The target is a DUF1330 domain-containing protein from Maritimibacter.

Target sequence: MGYEIEMRLWVRPGEDAGFQDYGSRTVAIMARHGARLLDVARPDAVNGPQEILRLRFPSQEAFGAYREDPALAALSDLRARVVKKTEVTA

Starting nanobody, numbered sequentially along the chain: QVQLQESGGGLVQAGGSLRLSCAASGYISAILETGWYRQAPGKEREFVAAIQLDGSTDYADSVKGRFTISRDNAKNTVYLQMNSLKPEDTAVYYCAAETILGDRRYYWGQGTQVTVSS

Folding the sequences together gives this model.
Amino acid sequence: MGYEIEMRLWVRPGEDAGFQDYGSRTVAIMARHGARLLDVARPDAVNGPQEILRLRFPSQEAFGAYREDPALAALSDLRARVVKKTEVTA
Amino acid sequence: QVQLQESGGGLVQAGGSLRLSCAASGYISAILETGWYRQAPGKEREFVAAIQLDGSTDYADSVKGRFTISRDNAKNTVYLQMNSLKPEDTAVYYCAAETILGDRRYYWGQGTQVTVSS
Repeated sequence: MGYEIEMRLWVRPGEDAGFQDYGSRTVAIMARHGARLLDVARPDAVNGPQEILRLRFPSQEAFGAYREDPALAALSDLRARVVKKTEVTA
Repeated sequence: QVQLQESGGGLVQAGGSLRLSCAASGYISAILETGWYRQAPGKEREFVAAIQLDGSTDYADSVKGRFTISRDNAKNTVYLQMNSLKPEDTAVYYCAAETILGDRRYYWGQGTQVTVSS
């Protein structure tokens, strides 16, 4: 039950430590909105995402509230520094 | 998919100090809170101290002012500095991590023995 999404993240070269920091901060925000992390993969593909997350929010509304959380917006500079690209599918 | 490794336990005289370490590995970005619990023979496991991602800390009343929890993010390690130790602090100390992982919310280390002699 719930609203499941898959998130694929491409990390900028040399930014692994910053990306871990960004990840920890976003996990804390997701948890406040009731999310659970169902699976994480770190593929070794050169041109593919460095991290793939499967998440479950309690509802689509909860996912929307997460996306609108000011704490997430406050991470925009850090995100721009460490994340090259994100793909989200529901 | 989080592993926790404790270290730093041992034998110490009352009034002495020890520092416990809990090194985390695996998908550590999933960790929301890391804490220490202890269990003396014949007693229930009890909360000692915890630290959240934002740095906020919490302590059991019995250890306030004597124990300090801290974190080194570069080493992915949480510490418990234990000062002014008493014989009643004798226990196995466990590191525990609360996570966002759906299959397993809590991860535990194997424990490290602390013995305080009078």

All structures here are computed, and every verdict on binding rests on a prediction of the interface rather than a measurement.

## Step 1: T99E and I100Y

Together, T99E and I100Y in CDR3 are predicted to impair binding severely relative to the starting design, our first reference. There, both residues form backbone hydrogen bonds with the target's R36, while I100 lies against its V27, M30, A31, A35 and L37. Tyrosine may be too bulky for this hydrophobic patch, but the variant cannot be placed reliably, and either change could be responsible.

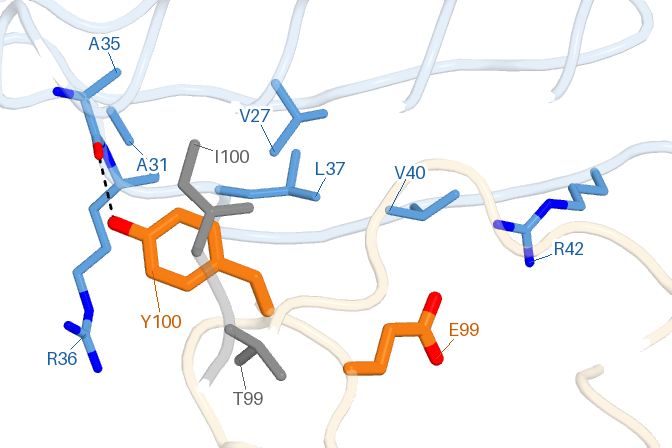
I100Y and T99E near the target's V27, A31, R36 and L37, with old side chains gray, new ones orange and target residues blue. In every panel, a dashed line is a polar contact in that particular model; the text goes by what most predictions agree on, which may be fewer bonds.

## Step 2: G26V

G26V comes out behind in the prediction. This CDR1 glycine has no consistent contact with the target, and the variant's pose is uncertain, so contacts offer no explanation. The loop may need a backbone conformation that glycine adopts most easily.

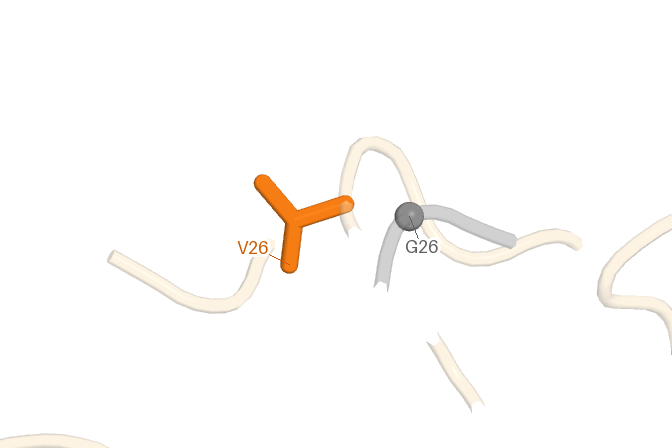
G26V, with no target residue close enough to draw.

## Step 3: G26D and R105E

The pair G26D and R105E scores below the reference. In CDR3, R105 rests against the target's R36 despite their shared positive charge, so glutamate might seem a natural partner. No dependable pose emerges, however, and the charge reversal cannot be judged apart from the loss of the glycine.

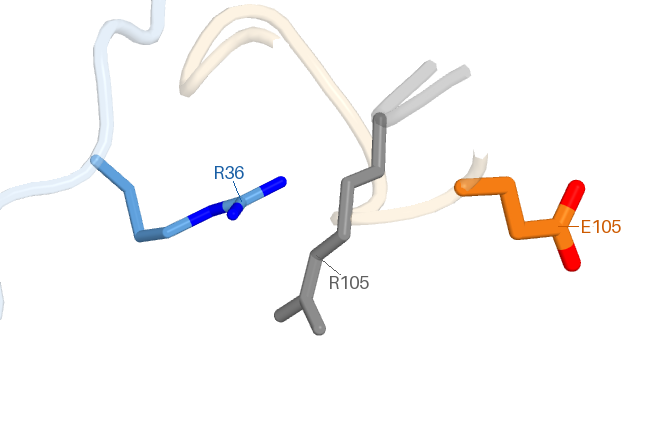
R105E beside the target's R36.

## Step 4: R105W

On its own, R105W is predicted to be deleterious. Tryptophan removes the like charge and could in principle stack on the target's R36, yet the model settles on no clear arrangement. The flexible arginine's contact may be worth more than the repulsion costs.

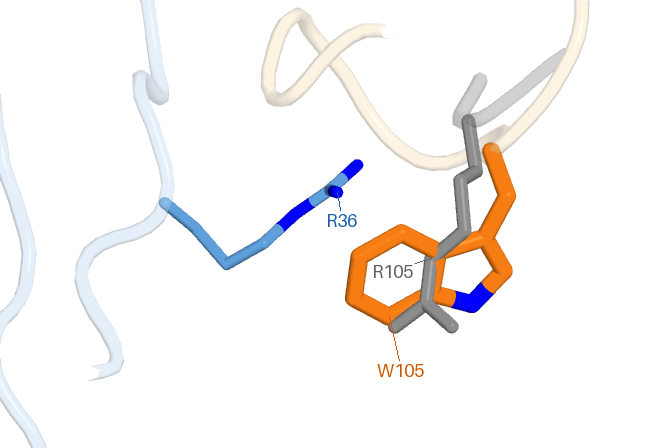
R105W next to the target's R36.

## Step 5: G26E

G26E brings a predicted loss and leaves the binder's position in doubt. Every variant replacing this glycine so far has fallen behind, whether the new residue is hydrophobic or acidic, which suggests a need in the loop's backbone.

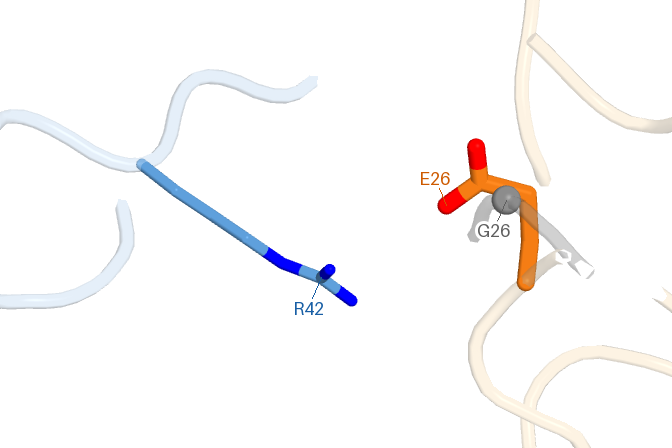
G26E near the target's R42, with the variant laid onto the earlier design's pose.

## Step 6: S29P

S29P comes out far ahead in the prediction and becomes the reference. The CDR1 serine only grazes the target's Q20, G23, S24 and V27, whereas proline sits against Q20 and G23 on the helix. Elsewhere, the binder's Y27 reaches the target's L53 and its R104 gains a backbone hydrogen bond to the target's R36, though I100 loses touch with the target's M30, A31 and A35. Proline probably both stiffens the loop and fits the space left by the target's glycine.

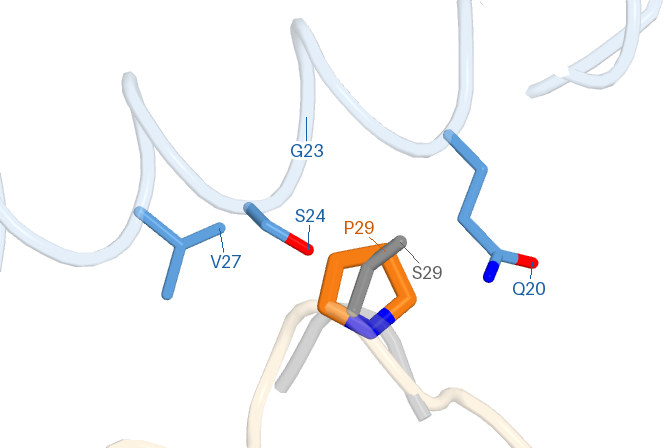
S29P facing the target's Q20, G23, S24 and V27.

## Step 7: Y27A

With Y27A, the predicted loss is large. This CDR1 tyrosine contacts the target's L37, V40, R42, E51 and L53 and hydrogen bonds to E51. Alanine can neither span that surface nor supply the hydroxyl, which likely explains why no convincing pose is found.

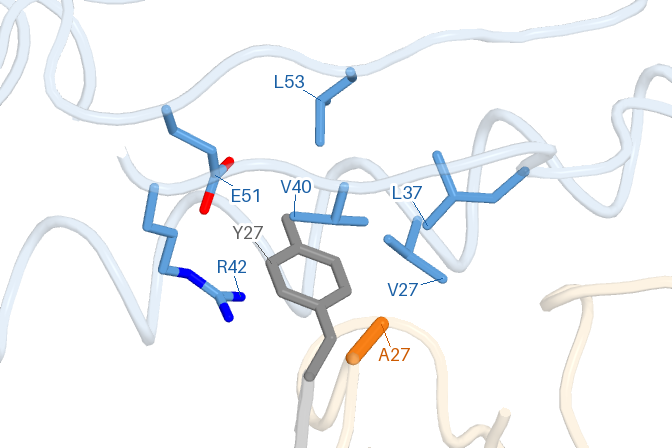
Y27A among the target's L37, V40, R42, E51 and L53.

## Step 8: L32I and L53I

Combining L32I and L53I is predicted to impair binding greatly. In the reference, L32 in CDR1 covers the target's A28 and A31, and the binder's L53 in CDR2 meets the target's S24. Isoleucine keeps the size and hydrophobicity but alters the shape, which may matter against such small helix residues. The pose is unresolved, and neither change can be singled out.

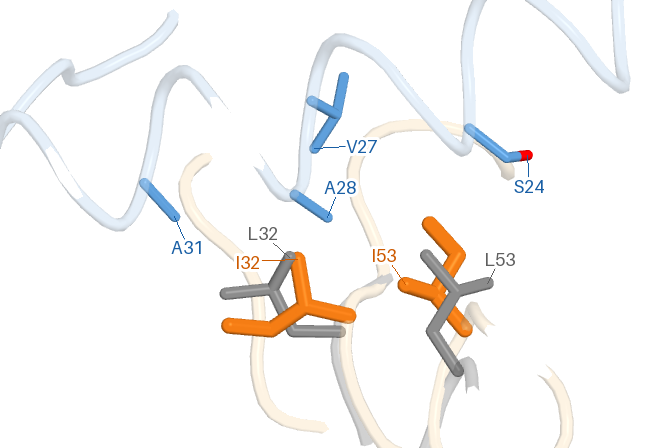
L32I and L53I along the target's S24, V27, A28 and A31.

## Step 9: L32M and I100V

L32M with I100V scores far below the reference. Methionine keeps the contact with the target's A28 but loses A31. Valine retains the backbone pairing with the target's L37, but gives up isoleucine's packing against V27, R36 and L37 and the hydrogen bond to R36. The binder's T99 loses its bond to R36 too. Both sites seem less well filled, though their shares of the loss are unknown.

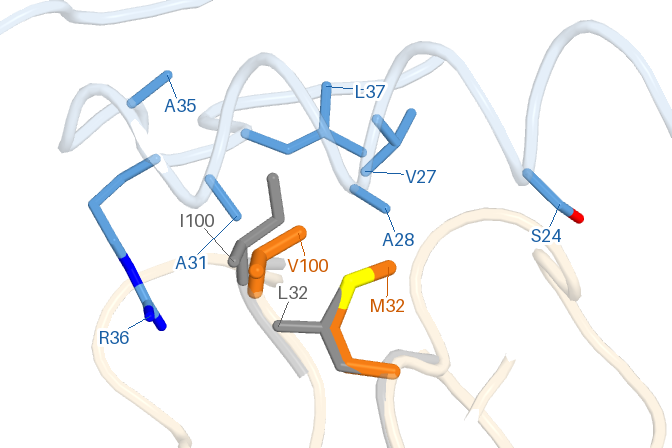
I100V and L32M near the target's V27, A28, A31, R36 and L37.

## Step 10: L32W

L32W is predicted to be strongly deleterious. Tryptophan touches the target's A31 but no longer A28, and the binder's I28 parts from the target's Q20. New contacts, from the binder's I100 to the target's A31 and from its D103 to the target's R56 through a salt bridge, evidently do not compensate. Leucine's particular shape seems to suit this helix.

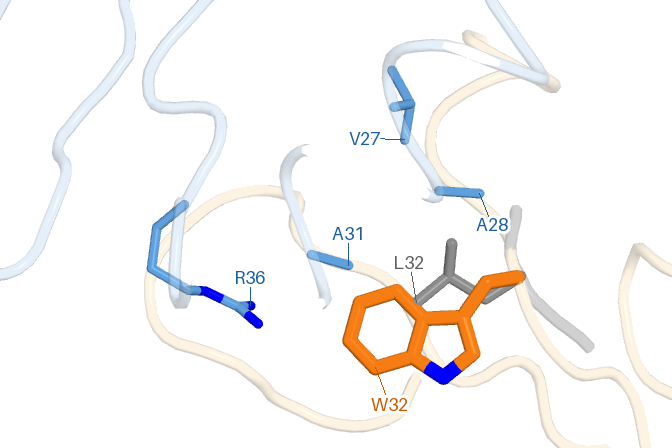
L32W near the target's V27, A28, A31 and R36.

## Step 11: L101K

The CDR3 change L101K falls far behind in the prediction. Lysine still lies against the target's L37, as leucine does, but the binder's T99 and R104 lose their backbone hydrogen bonds to the target's R36, and its R105 now sits close to that like charge. Extra positive charge plausibly unsettles a loop bound beside an arginine.

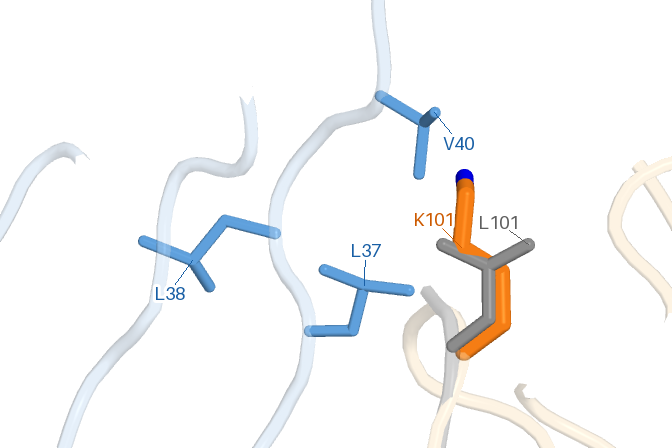
L101K beside the target's L37, L38 and V40.

## Step 12: P29Y

A large predicted loss follows from P29Y. Proline fits against the target's Q20 and G23, while the tyrosine variant has no trustworthy pose. Giving up the backbone restraint and pushing a large ring toward the helix could both contribute.

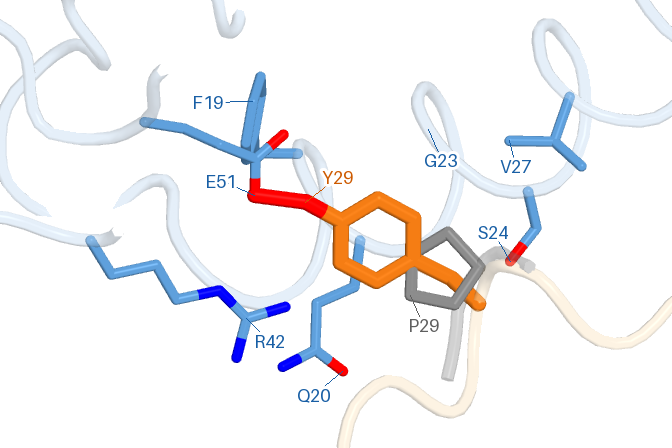
P29Y near the target's F19, Q20, G23, S24 and V27.

## Step 13: Y27H

Y27H scores far below the reference, and its placement is uncertain. Histidine is aromatic but shorter and more polar than tyrosine. Like alanine, it probably cannot cover the target's L37, V40 and L53 while also reaching E51.

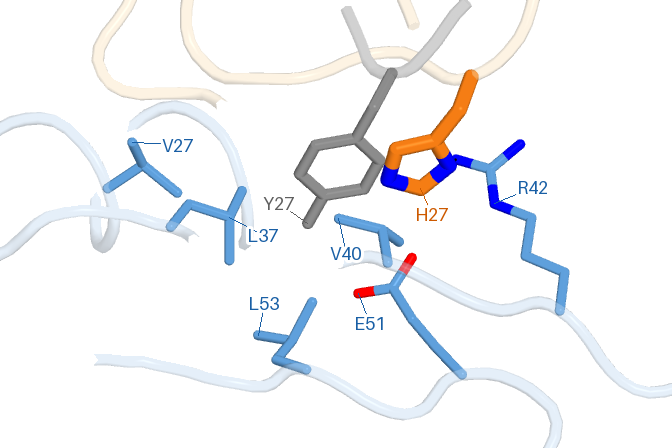
Y27H among the target's L37, V40, R42, E51 and L53.

## Step 14: L53V and Y106D

L53V and Y106D together are predicted to improve binding, and both enter the reference. Valine keeps leucine's contact with the target's S24 and adds A28, while CDR3 position 106 has no lasting target contact before or after. The binder's I100 regains the target's A31 and A35, and its L101 forms a backbone hydrogen bond to the target's R36. The smaller valine may allow closer seating on the helix, and aspartate may offset nearby positive charge, but neither is tested alone.

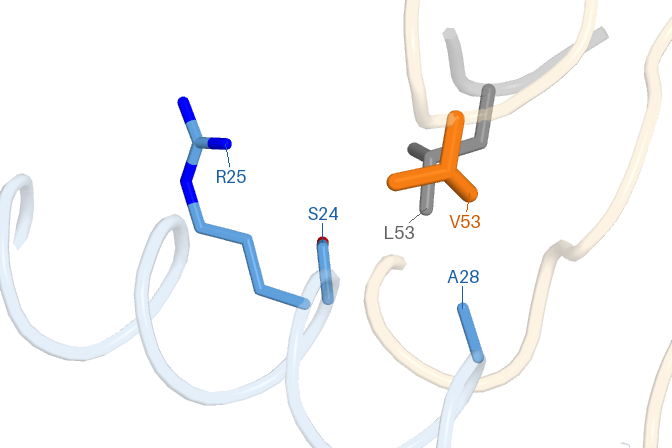
L53V facing the target's S24, R25 and A28.

## Step 15: I100P

I100P is predicted to impair binding severely, leaving no credible pose. Isoleucine contacts the target's V27, A31, A35, R36 and L37, with backbone hydrogen bonds to the last two. Proline has less reach, lacks the amide hydrogen and constrains the backbone, so it probably disturbs both packing and strand pairing.

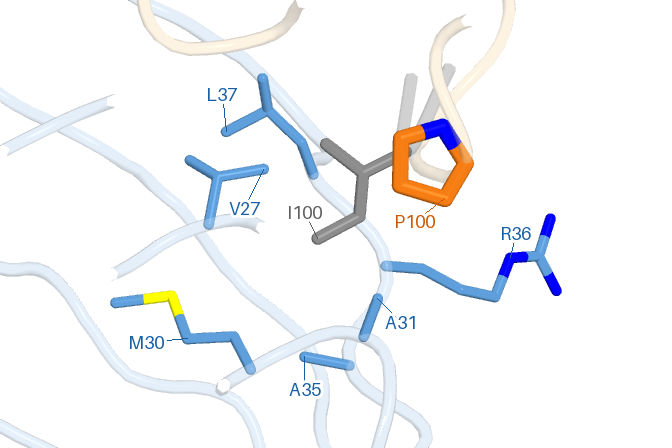
I100P near the target's V27, A31, A35, R36 and L37.

## Step 16: R104Y

In the prediction, R104Y comes out far behind. The CDR3 arginine makes a backbone hydrogen bond with the target's R36. Tyrosine leans against R36 instead, and the binder's I100 and L101 lose their own backbone bonds to it. One new contact seems a poor trade for that network.

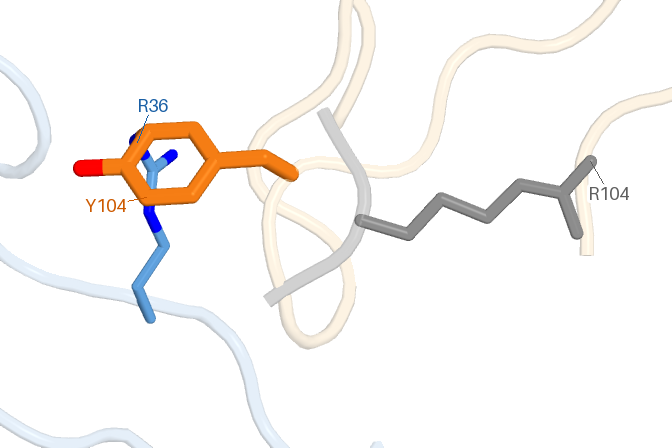
R104Y beside the target's R36.

## Step 17: G102E

G102E is predicted to be beneficial and joins the reference. The CDR3 glycine offers only backbone hydrogen bonds, to the target's R36 and L37. Glutamate drops the first but keeps the pairing with L37, lays its side chain against R36 and L38, and forms a salt bridge with the target's R56. The gain likely comes from adding packing and a complementary charge while preserving the strand pairing.

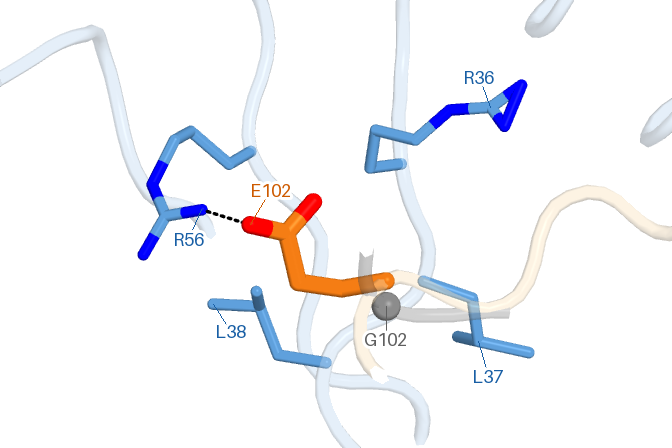
G102E among the target's R36, L37, L38 and R56.

## Step 18: P29K

P29K scores below the reference. Lysine keeps proline's contacts with the target's Q20 and G23 and adds a salt bridge to E51, but the binder's Y27 loses the target's R42 and L53. The new charge pair apparently does not make up for a looser loop and a less well seated tyrosine.

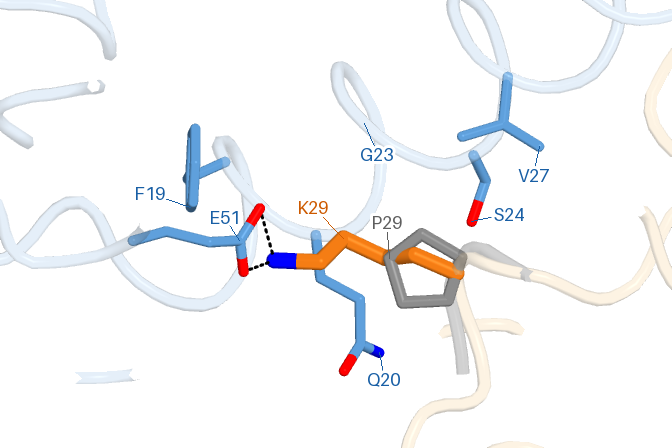
P29K near the target's Q20, G23, V27 and E51.

## The final design and what the target wants

The best design is the reference from step 17, carrying S29P, L53V, G102E and Y106D. It comes out far ahead of the start in the prediction, and its interface is modelled with confidence.

Final sequence: QVQLQESGGGLVQAGGSLRLSCAASGYIPAILETGWYRQAPGKEREFVAAIQVDGSTDYADSVKGRFTISRDNAKNTVYLQMNSLKPEDTAVYYCAAETILEDRRDYWGQGTQVTVSS

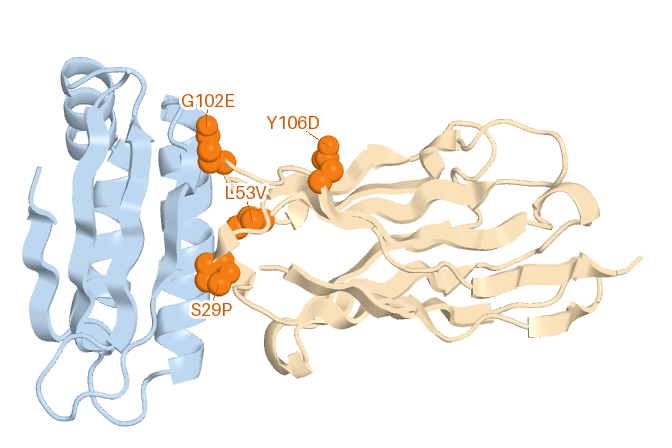
The whole final complex, with the target pale blue, the binder pale orange and side chains that differ from the start as orange spheres.

In CDR1, the predictions favor tyrosine at 27, covering the target's L37, V40 and L53 and bonding to E51, and a rigid proline at 29 against the target's Q20 and G23. The helix face from the target's S24 to A31 suits modest aliphatic side chains: leucine at binder position 32 and valine at 53, the latter supported only together with Y106D.

In CDR3, they favor a backbone that pairs with the target's L37 and hydrogen bonds to R36, with isoleucine at 100 filling the hydrophobic patch, leucine at 101 against L37, and glutamate at 102 reaching the target's R56.

They argue against replacing the binder's G26, shrinking Y27, putting large rings at 29 or 32, placing proline at 100 or lysine at 101, and exchanging R104 or R105 for aromatics. A new salt bridge is favored here only when the surrounding packing and backbone pairing survive it.